Editing an antibody against a DUF6894 protein

The target is a DUF6894 domain-containing protein from Lichenibacterium, possibly a single domain of it: MLFFFDTDDGEHRVADSSGTELPNETEAVEEAVSLLRDLSHAGVAPGAARAFAVRVRGPGGEDLYAATLQLRIERLG

The starting antibody Fv, numbered sequentially along each chain, is: VH: EVQLLESGGGLVQPGGSLRLTCATSGFILKRYGLSWVRQAPGKGLEWVSSYLGRSGNTYYADSVKGRFTISRDNSKSTLSLHMNSLRAEDSALYFCAKGGPLPGGPSPFFSWGQGTLVTVSS VL: DIQMTQSPSTLSASVGDRVTITCRASQSIGYDLAWYQQKPGKAPKLLIYTADRLDSGVPSRFSGSGSGTEFTLTISSLQPDDFATYYCQHYLGSPLTFGQGTKVEIK

Backbone model:
């Protein structure tokens, strides 16, 4: 099945026009989570927050899943 | 912060070879699209090659296909362009550029290096 | 292959002028259009992507519009720092192509 992974690393958003062949939706969700985790290595400035997102679309371009991760670094004193 | 630093440019005779290297930092190399874009003296921008996709699919402009090879070394945080059978029309400033997150597909070039000059001349 | 055509090729303007640059694609690219600024001896700098979205740190006097085959970059009040060459570029798919550039010069 062809899945599309739209990404947002908190600074730049990219729509996926190419897609990726994966066996099923479970594998697509696992890929979205893996991608999200790796994007978060960009980090965030102290005292700030940054949101990372992956939207999974199916073969017809239909929205299937949204995965999000919020990273926040708070100054303590 | 994202940093891209090209090296390996120089003067070479027609038919010769060069290897350009782009040293990268500030991002997870394998998760972003990476490209080479060139600019001949006094001319516009020309896309040359991209390293894209989950498995590292490679793409080339027709003008360089079969002569140039793009490669990525994640452990050294480098992108390379191996250029063979160089021609006068390949003379240009070669930029390394970082795209958006993969597998997001083709993207604009969000960050650029300063370029390395290649001159192909007898 | 998608060809990108900019107009004008050269534009003379004064500080404070409103500047408009157009870019036409040979076939529809939806919103997959970027604008870059380049000064002599420097790397290009991304200004706008997705046709109308300003990149971080780009002054608000820059704006983009359009979709499909026709796109516009506007500088609402030209500043001394804005004299440069501007390129449009599609990123719908391979091959990626640039417009030929528009040089904005002091009148």

All structures here, and all verdicts on binding, come from computation rather than measurement.

The first step is heavy-chain F109L + F110L, in CDR-H3. F110 rests against target H12 and V14, while F109 makes no lasting contact. The pair comes out far ahead in the prediction. L110 keeps H12 but lets go of V14, as does heavy-chain P101. Heavy-chain L102 now meets target V14 and D16, and light-chain D32 hydrogen-bonds to target S17. Smaller side chains may let the loop settle differently, though neither edit can be credited alone. This design becomes the reference, and both leucines carry forward.

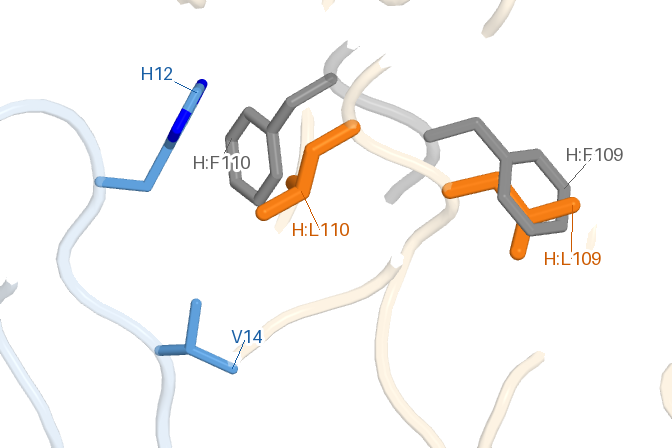
Heavy-chain F109L + F110L near target H12 and V14, with old side chains gray, new ones orange and target residues blue. Only one of the repeated predictions is pictured each time, with dashes for its possible hydrogen bonds; the discussion ignores those that don't recur across predictions.

Heavy-chain I28N alters a CDR-H1 isoleucine that lies against H41 on a target helix. Computed binding goes down. N28 leaves H41 for target D38, touching it and hydrogen-bonding to its backbone. That bond apparently does not repay the loss of a nonpolar contact.

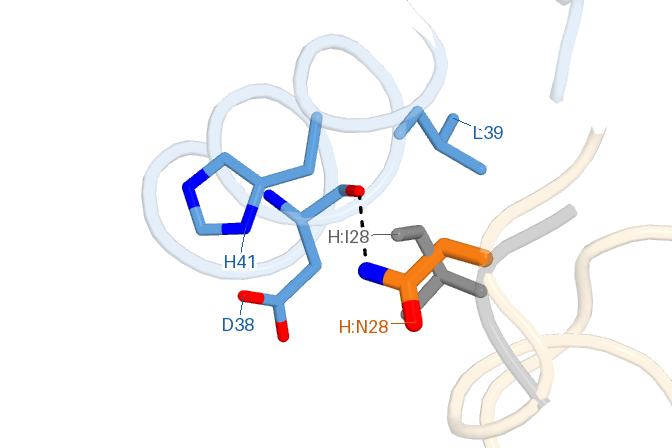
Heavy-chain I28N with target D38, L39 and H41.

In the same loop, heavy-chain K30S replaces a lysine that only grazes target D38. The variant is expected to be a weaker binder. S30 has no stable contact, heavy-chain R31 loses its hydrogen bond to target S34, and heavy-chain Y32 leaves target L39. The lysine may help position its neighbors, or offer useful positive charge near the acidic D38.

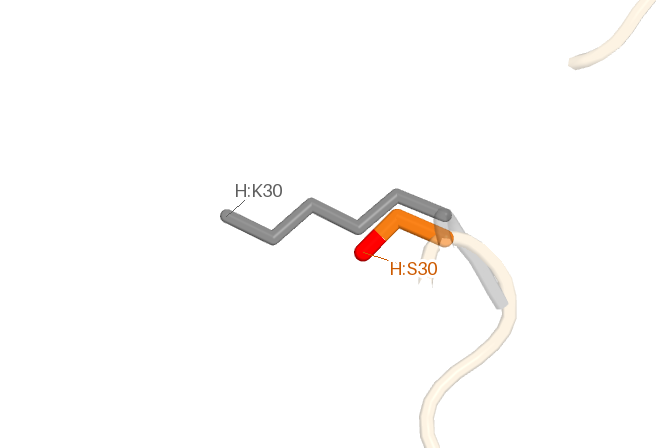
Heavy-chain K30S, with the old binder overlaid on the new pose and no target residue near enough to draw.

Heavy-chain P101G + S107I changes CDR-H3 at a proline seated on target T7 and L39 and a serine that brushes target V14. By the model, this variant is much less likely to bind. It has no reliable placement on the target, so new contacts cannot be read. Glycine could loosen the loop, or isoleucine could crowd it.

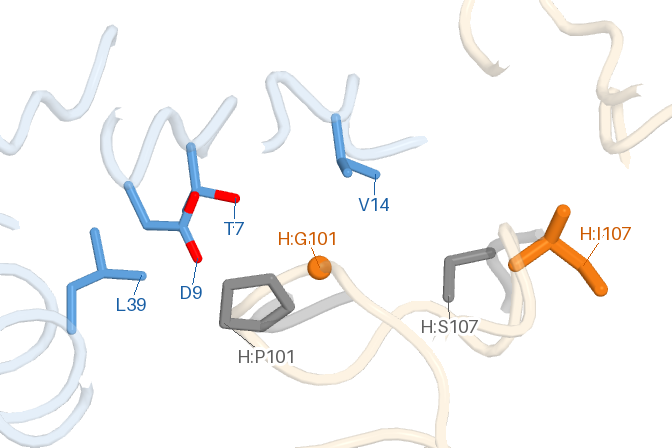
Heavy-chain P101G + S107I with target T7, D9, V14 and L39.

Light-chain D55Q acts on a CDR-L2 aspartate that hydrogen-bonds to target H12. The edit is predicted to destabilize the complex greatly. Q55 still bonds to H12, and heavy-chain R54 gains contact with target E31. A hydrogen bond alone therefore seems insufficient: aspartate's negative charge or shorter reach may be what suits the histidine.

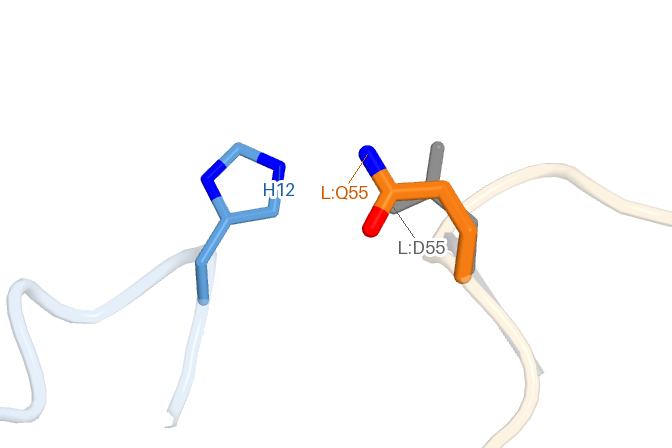
Light-chain D55Q with target H12.

The next step combines heavy-chain K30R + light-chain D32R. K30 lightly touches target D38, and D32, in CDR-L1, hydrogen-bonds to target S17. Computed binding falls sharply, and the model finds no dependable pose. Reversing a charge near target D16 is a plausible cause, but K30R is not tested separately.

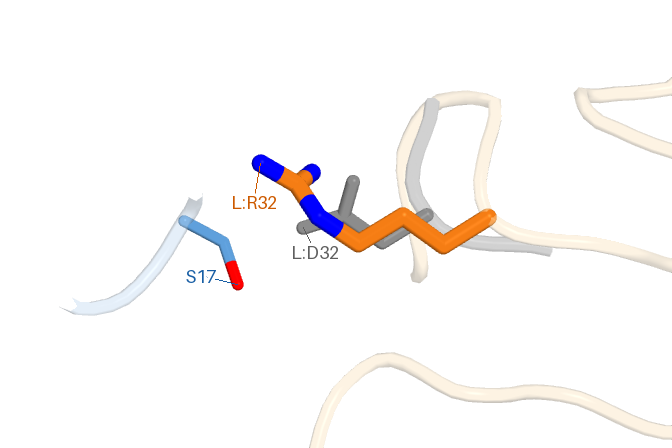
Light-chain D32R with target S17.

Heavy-chain P106N + L110M replaces a proline that skims target S18 and the leucine against target H12. This pair lands far behind in the prediction. Both new residues keep essentially the same contacts, which leaves the drop unexplained. Greater flexibility, from losing proline's ring or leucine's branch, is one possibility.

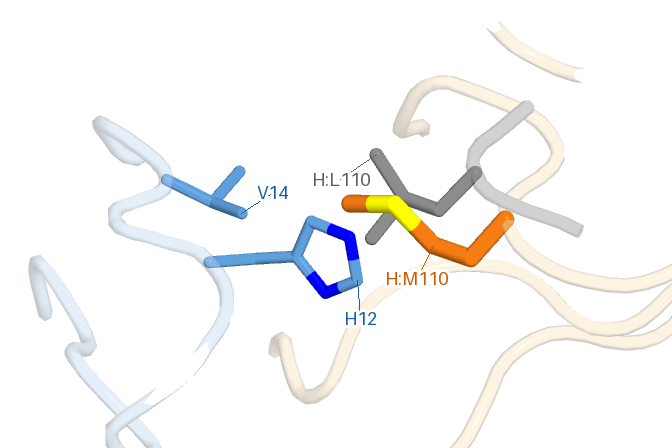
Heavy-chain L110M with target H12 and V14.

Heavy-chain I28R puts a long, positive side chain where isoleucine meets target H41. A much weaker binder is expected. R28 retains H41 and forms a salt bridge with target D38, but heavy-chain Y32 loses both its hydrogen bond to target D9 and its contact with L39. Together with I28N, this suggests that a compact nonpolar residue seats CDR-H1 better than a polar one drawn toward D38.

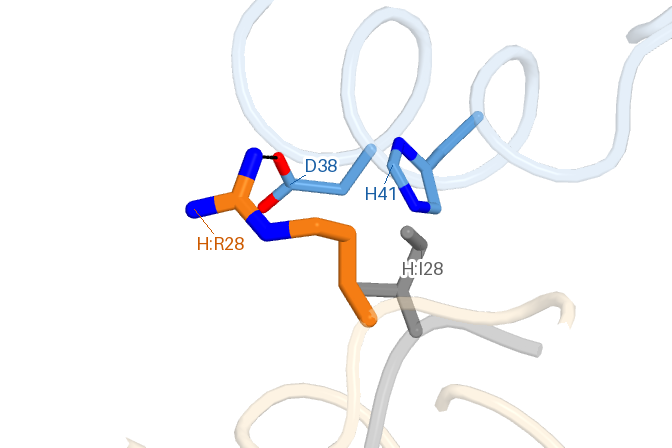
Heavy-chain I28R with target D38 and H41.

Heavy-chain L110Y exchanges the leucine on target H12 for an aromatic residue. Computed binding goes down steeply. Y110 reaches both H12 and V14, as the original phenylalanine does, and heavy-chain P103 gains target L35. The added contacts do not explain the loss, though a ring may be too bulky for the loop's preferred fit.

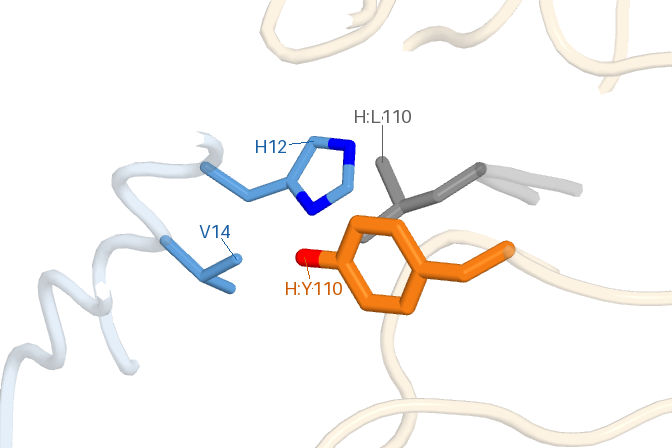
Heavy-chain L110Y with target H12 and V14.

With heavy-chain S107R, a small residue at the edge of target V14 becomes large and charged. The model makes binding far less likely. R107 lies against target V14 and D16, and heavy-chain P103 gains target E31. However, heavy-chain L102 loses V14, and heavy-chain Y32 loses target D9 and L39. The arginine probably competes with L102 for space and disturbs the wider interface.

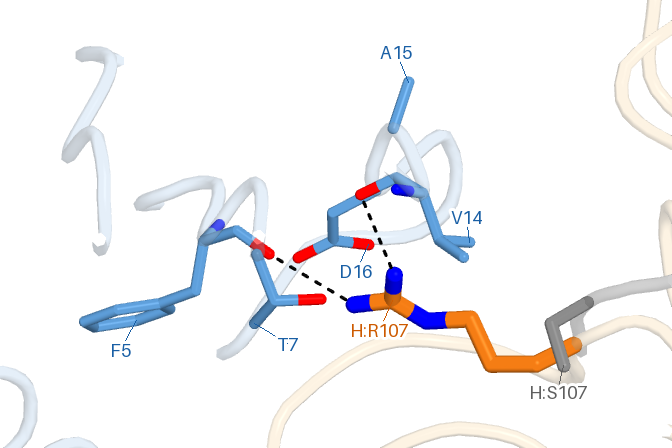
Heavy-chain S107R with target F5, T7, V14, A15 and D16.

Heavy-chain P103L changes the CDR-H3 proline that sits on F5, in a target strand. The variant comes out far behind in the prediction. L103 keeps F5 and adds target E31, and light-chain Y49 gains target R13, while heavy-chain Y32 slips off target L39. Proline's backbone constraint may matter more here than leucine's extra reach.

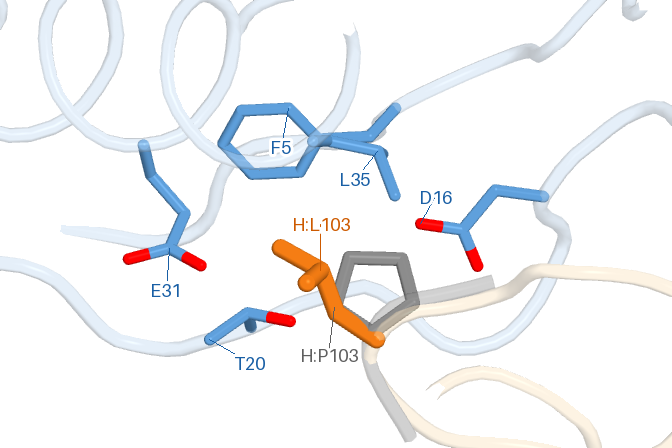
Heavy-chain P103L with target F5, D16, T20, E31 and L35.

Heavy-chain L110S places a small polar residue where leucine covers target H12. Substantial destabilization of the complex is predicted. S110 hardly reaches H12, and the pose moves. Heavy-chain R54, P101 and P103 pick up contacts, but heavy-chain L102 leaves target D16, and the hydrogen bonds from heavy-chain Y32 to target D9 and light-chain D32 to target S17 disappear. With the tyrosine result, this points to a need for intermediate, nonpolar bulk.

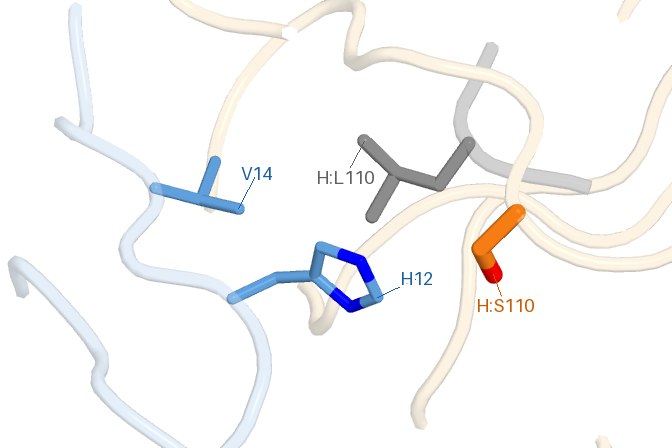
Heavy-chain L110S with target H12 and V14.

Light-chain D55A removes the carboxylate that hydrogen-bonds to target H12. The result is expected to bind much more weakly. A55 only brushes H12, and although light-chain S56 gains target E11, heavy-chain Y32 loses target D9 and L39. Both alanine and glutamine lack the negative charge, supporting the idea that the carboxylate itself matters.

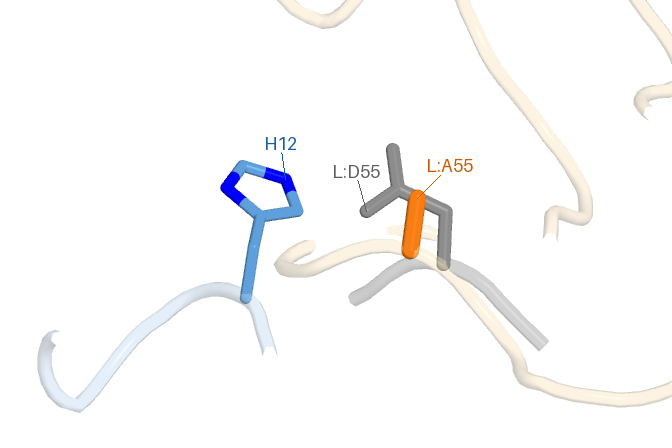
Light-chain D55A with target H12.

Heavy-chain G105Y + light-chain D32N alters a CDR-H3 glycine just touching target S18 and the aspartate bonded to target S17. Computed binding drops a long way, and no trustworthy pose emerges. Tyrosine may not fit a turn that relies on glycine, or the aspartate's charge may be needed. This step cannot separate the two.

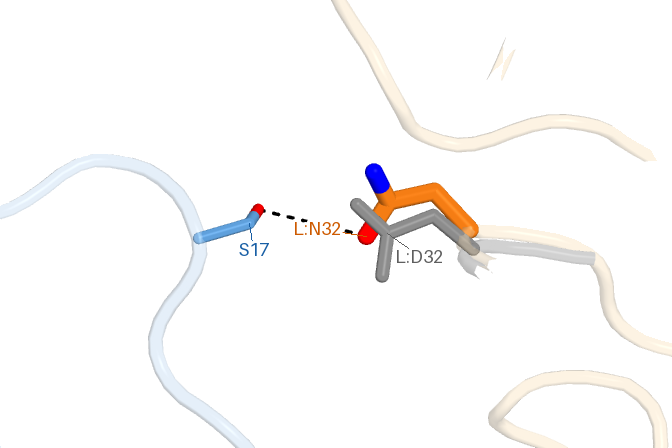
Light-chain D32N with target S17.

Heavy-chain Y32K + S107I replaces the tyrosine that bonds to target D9 and leans on L39, along with the serine near target V14. Binding is far less likely, by the model, which cannot place this variant with confidence. Lysine could pair with D9 in principle, but lacks a ring to cover L39. Since S107I is never tried alone, its share of the loss is unknown.

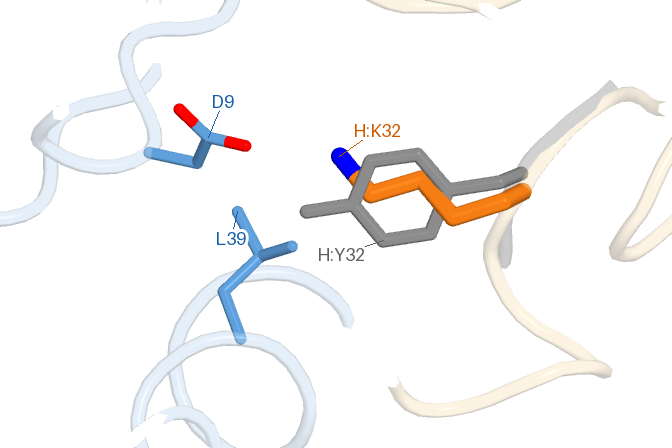
Heavy-chain Y32K, with the variant overlaid on the earlier design's pose, beside target D9 and L39.

Heavy-chain L52I swaps one isomer for another at a CDR-H2 position with no lasting target contact. The edit is predicted to stabilize the complex. I52 makes no lasting contact either, so the interface offers no direct explanation. Its branch near the backbone may help shape the loop. This variant becomes the reference.

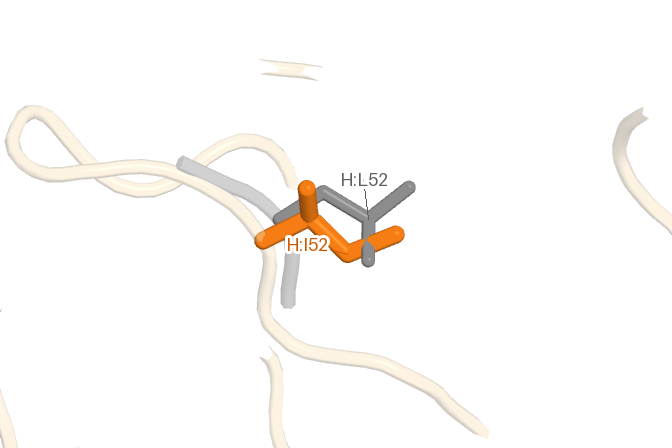
Heavy-chain L52I, with no target residue near enough to draw.

Heavy-chain P101T replaces the proline against target T7 and L39. It finishes far behind the reference in the prediction. T101 touches and hydrogen-bonds to T7 but loses L39. Heavy-chain I28 trades target A42 for D38, heavy-chain R54 gains target T20, and heavy-chain K30 loses the salt bridge to D38 that it makes in this reference. Proline's rigid, nonpolar ring seems worth more than the new bond.

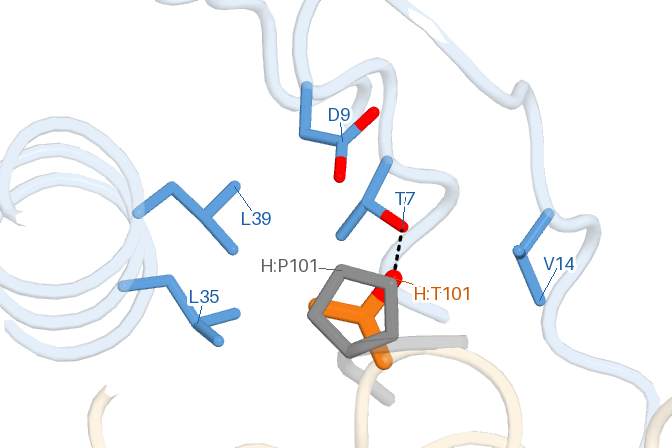
Heavy-chain P101T with target T7, D9, V14, L35 and L39.

The best design overall carries heavy-chain L52I + F109L + F110L. It comes out far ahead of the start in the prediction, and its modelled interface is moderately confident.

Its sequence is: VH: EVQLLESGGGLVQPGGSLRLTCATSGFILKRYGLSWVRQAPGKGLEWVSSYIGRSGNTYYADSVKGRFTISRDNSKSTLSLHMNSLRAEDSALYFCAKGGPLPGGPSPLLSWGQGTLVTVSS VL: DIQMTQSPSTLSASVGDRVTITCRASQSIGYDLAWYQQKPGKAPKLLIYTADRLDSGVPSRFSGSGSGTEFTLTISSLQPDDFATYYCQHYLGSPLTFGQGTKVEIK

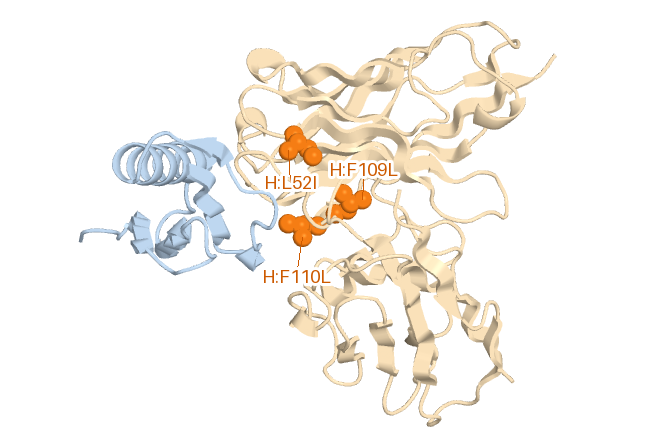
The final complex, with the target pale blue, the binder pale orange and side chains that differ from the start as orange spheres.

Along the target's helix, the predictions favor compact nonpolar heavy-chain I28 against L39, H41 and A42, and positive side chains facing the acidic E31 and D38. Heavy-chain K30, R31 and R54 supply that charge, although the two arginines are never varied. Heavy-chain Y32 links target D9 and L39 with a hydroxyl and a ring, and many weaker predicted binders lose one or both contacts.

Across the target's strands, the predictions favor a proline-shaped, nonpolar CDR-H3: heavy-chain P101 on T7 and L39, L102 on T7, V14 and D16, and P103 on F5, with a small residue at 107. Target H12 is best served by a medium-sized leucine at heavy-chain 110 and an aspartate at light-chain 55, with light-chain Y49 alongside. Light-chain D32 bonds to target S17, though it is only edited in pairs. Away from the contacts, isoleucine is preferred to leucine at heavy-chain 52.

The predictions argue against replacing those prolines, neutralizing light-chain D55, putting tyrosine or serine at heavy-chain 110, and adding arginine at heavy-chain 28 or 107. On this target, a new hydrogen bond or salt bridge is not expected to help when it costs the existing fit.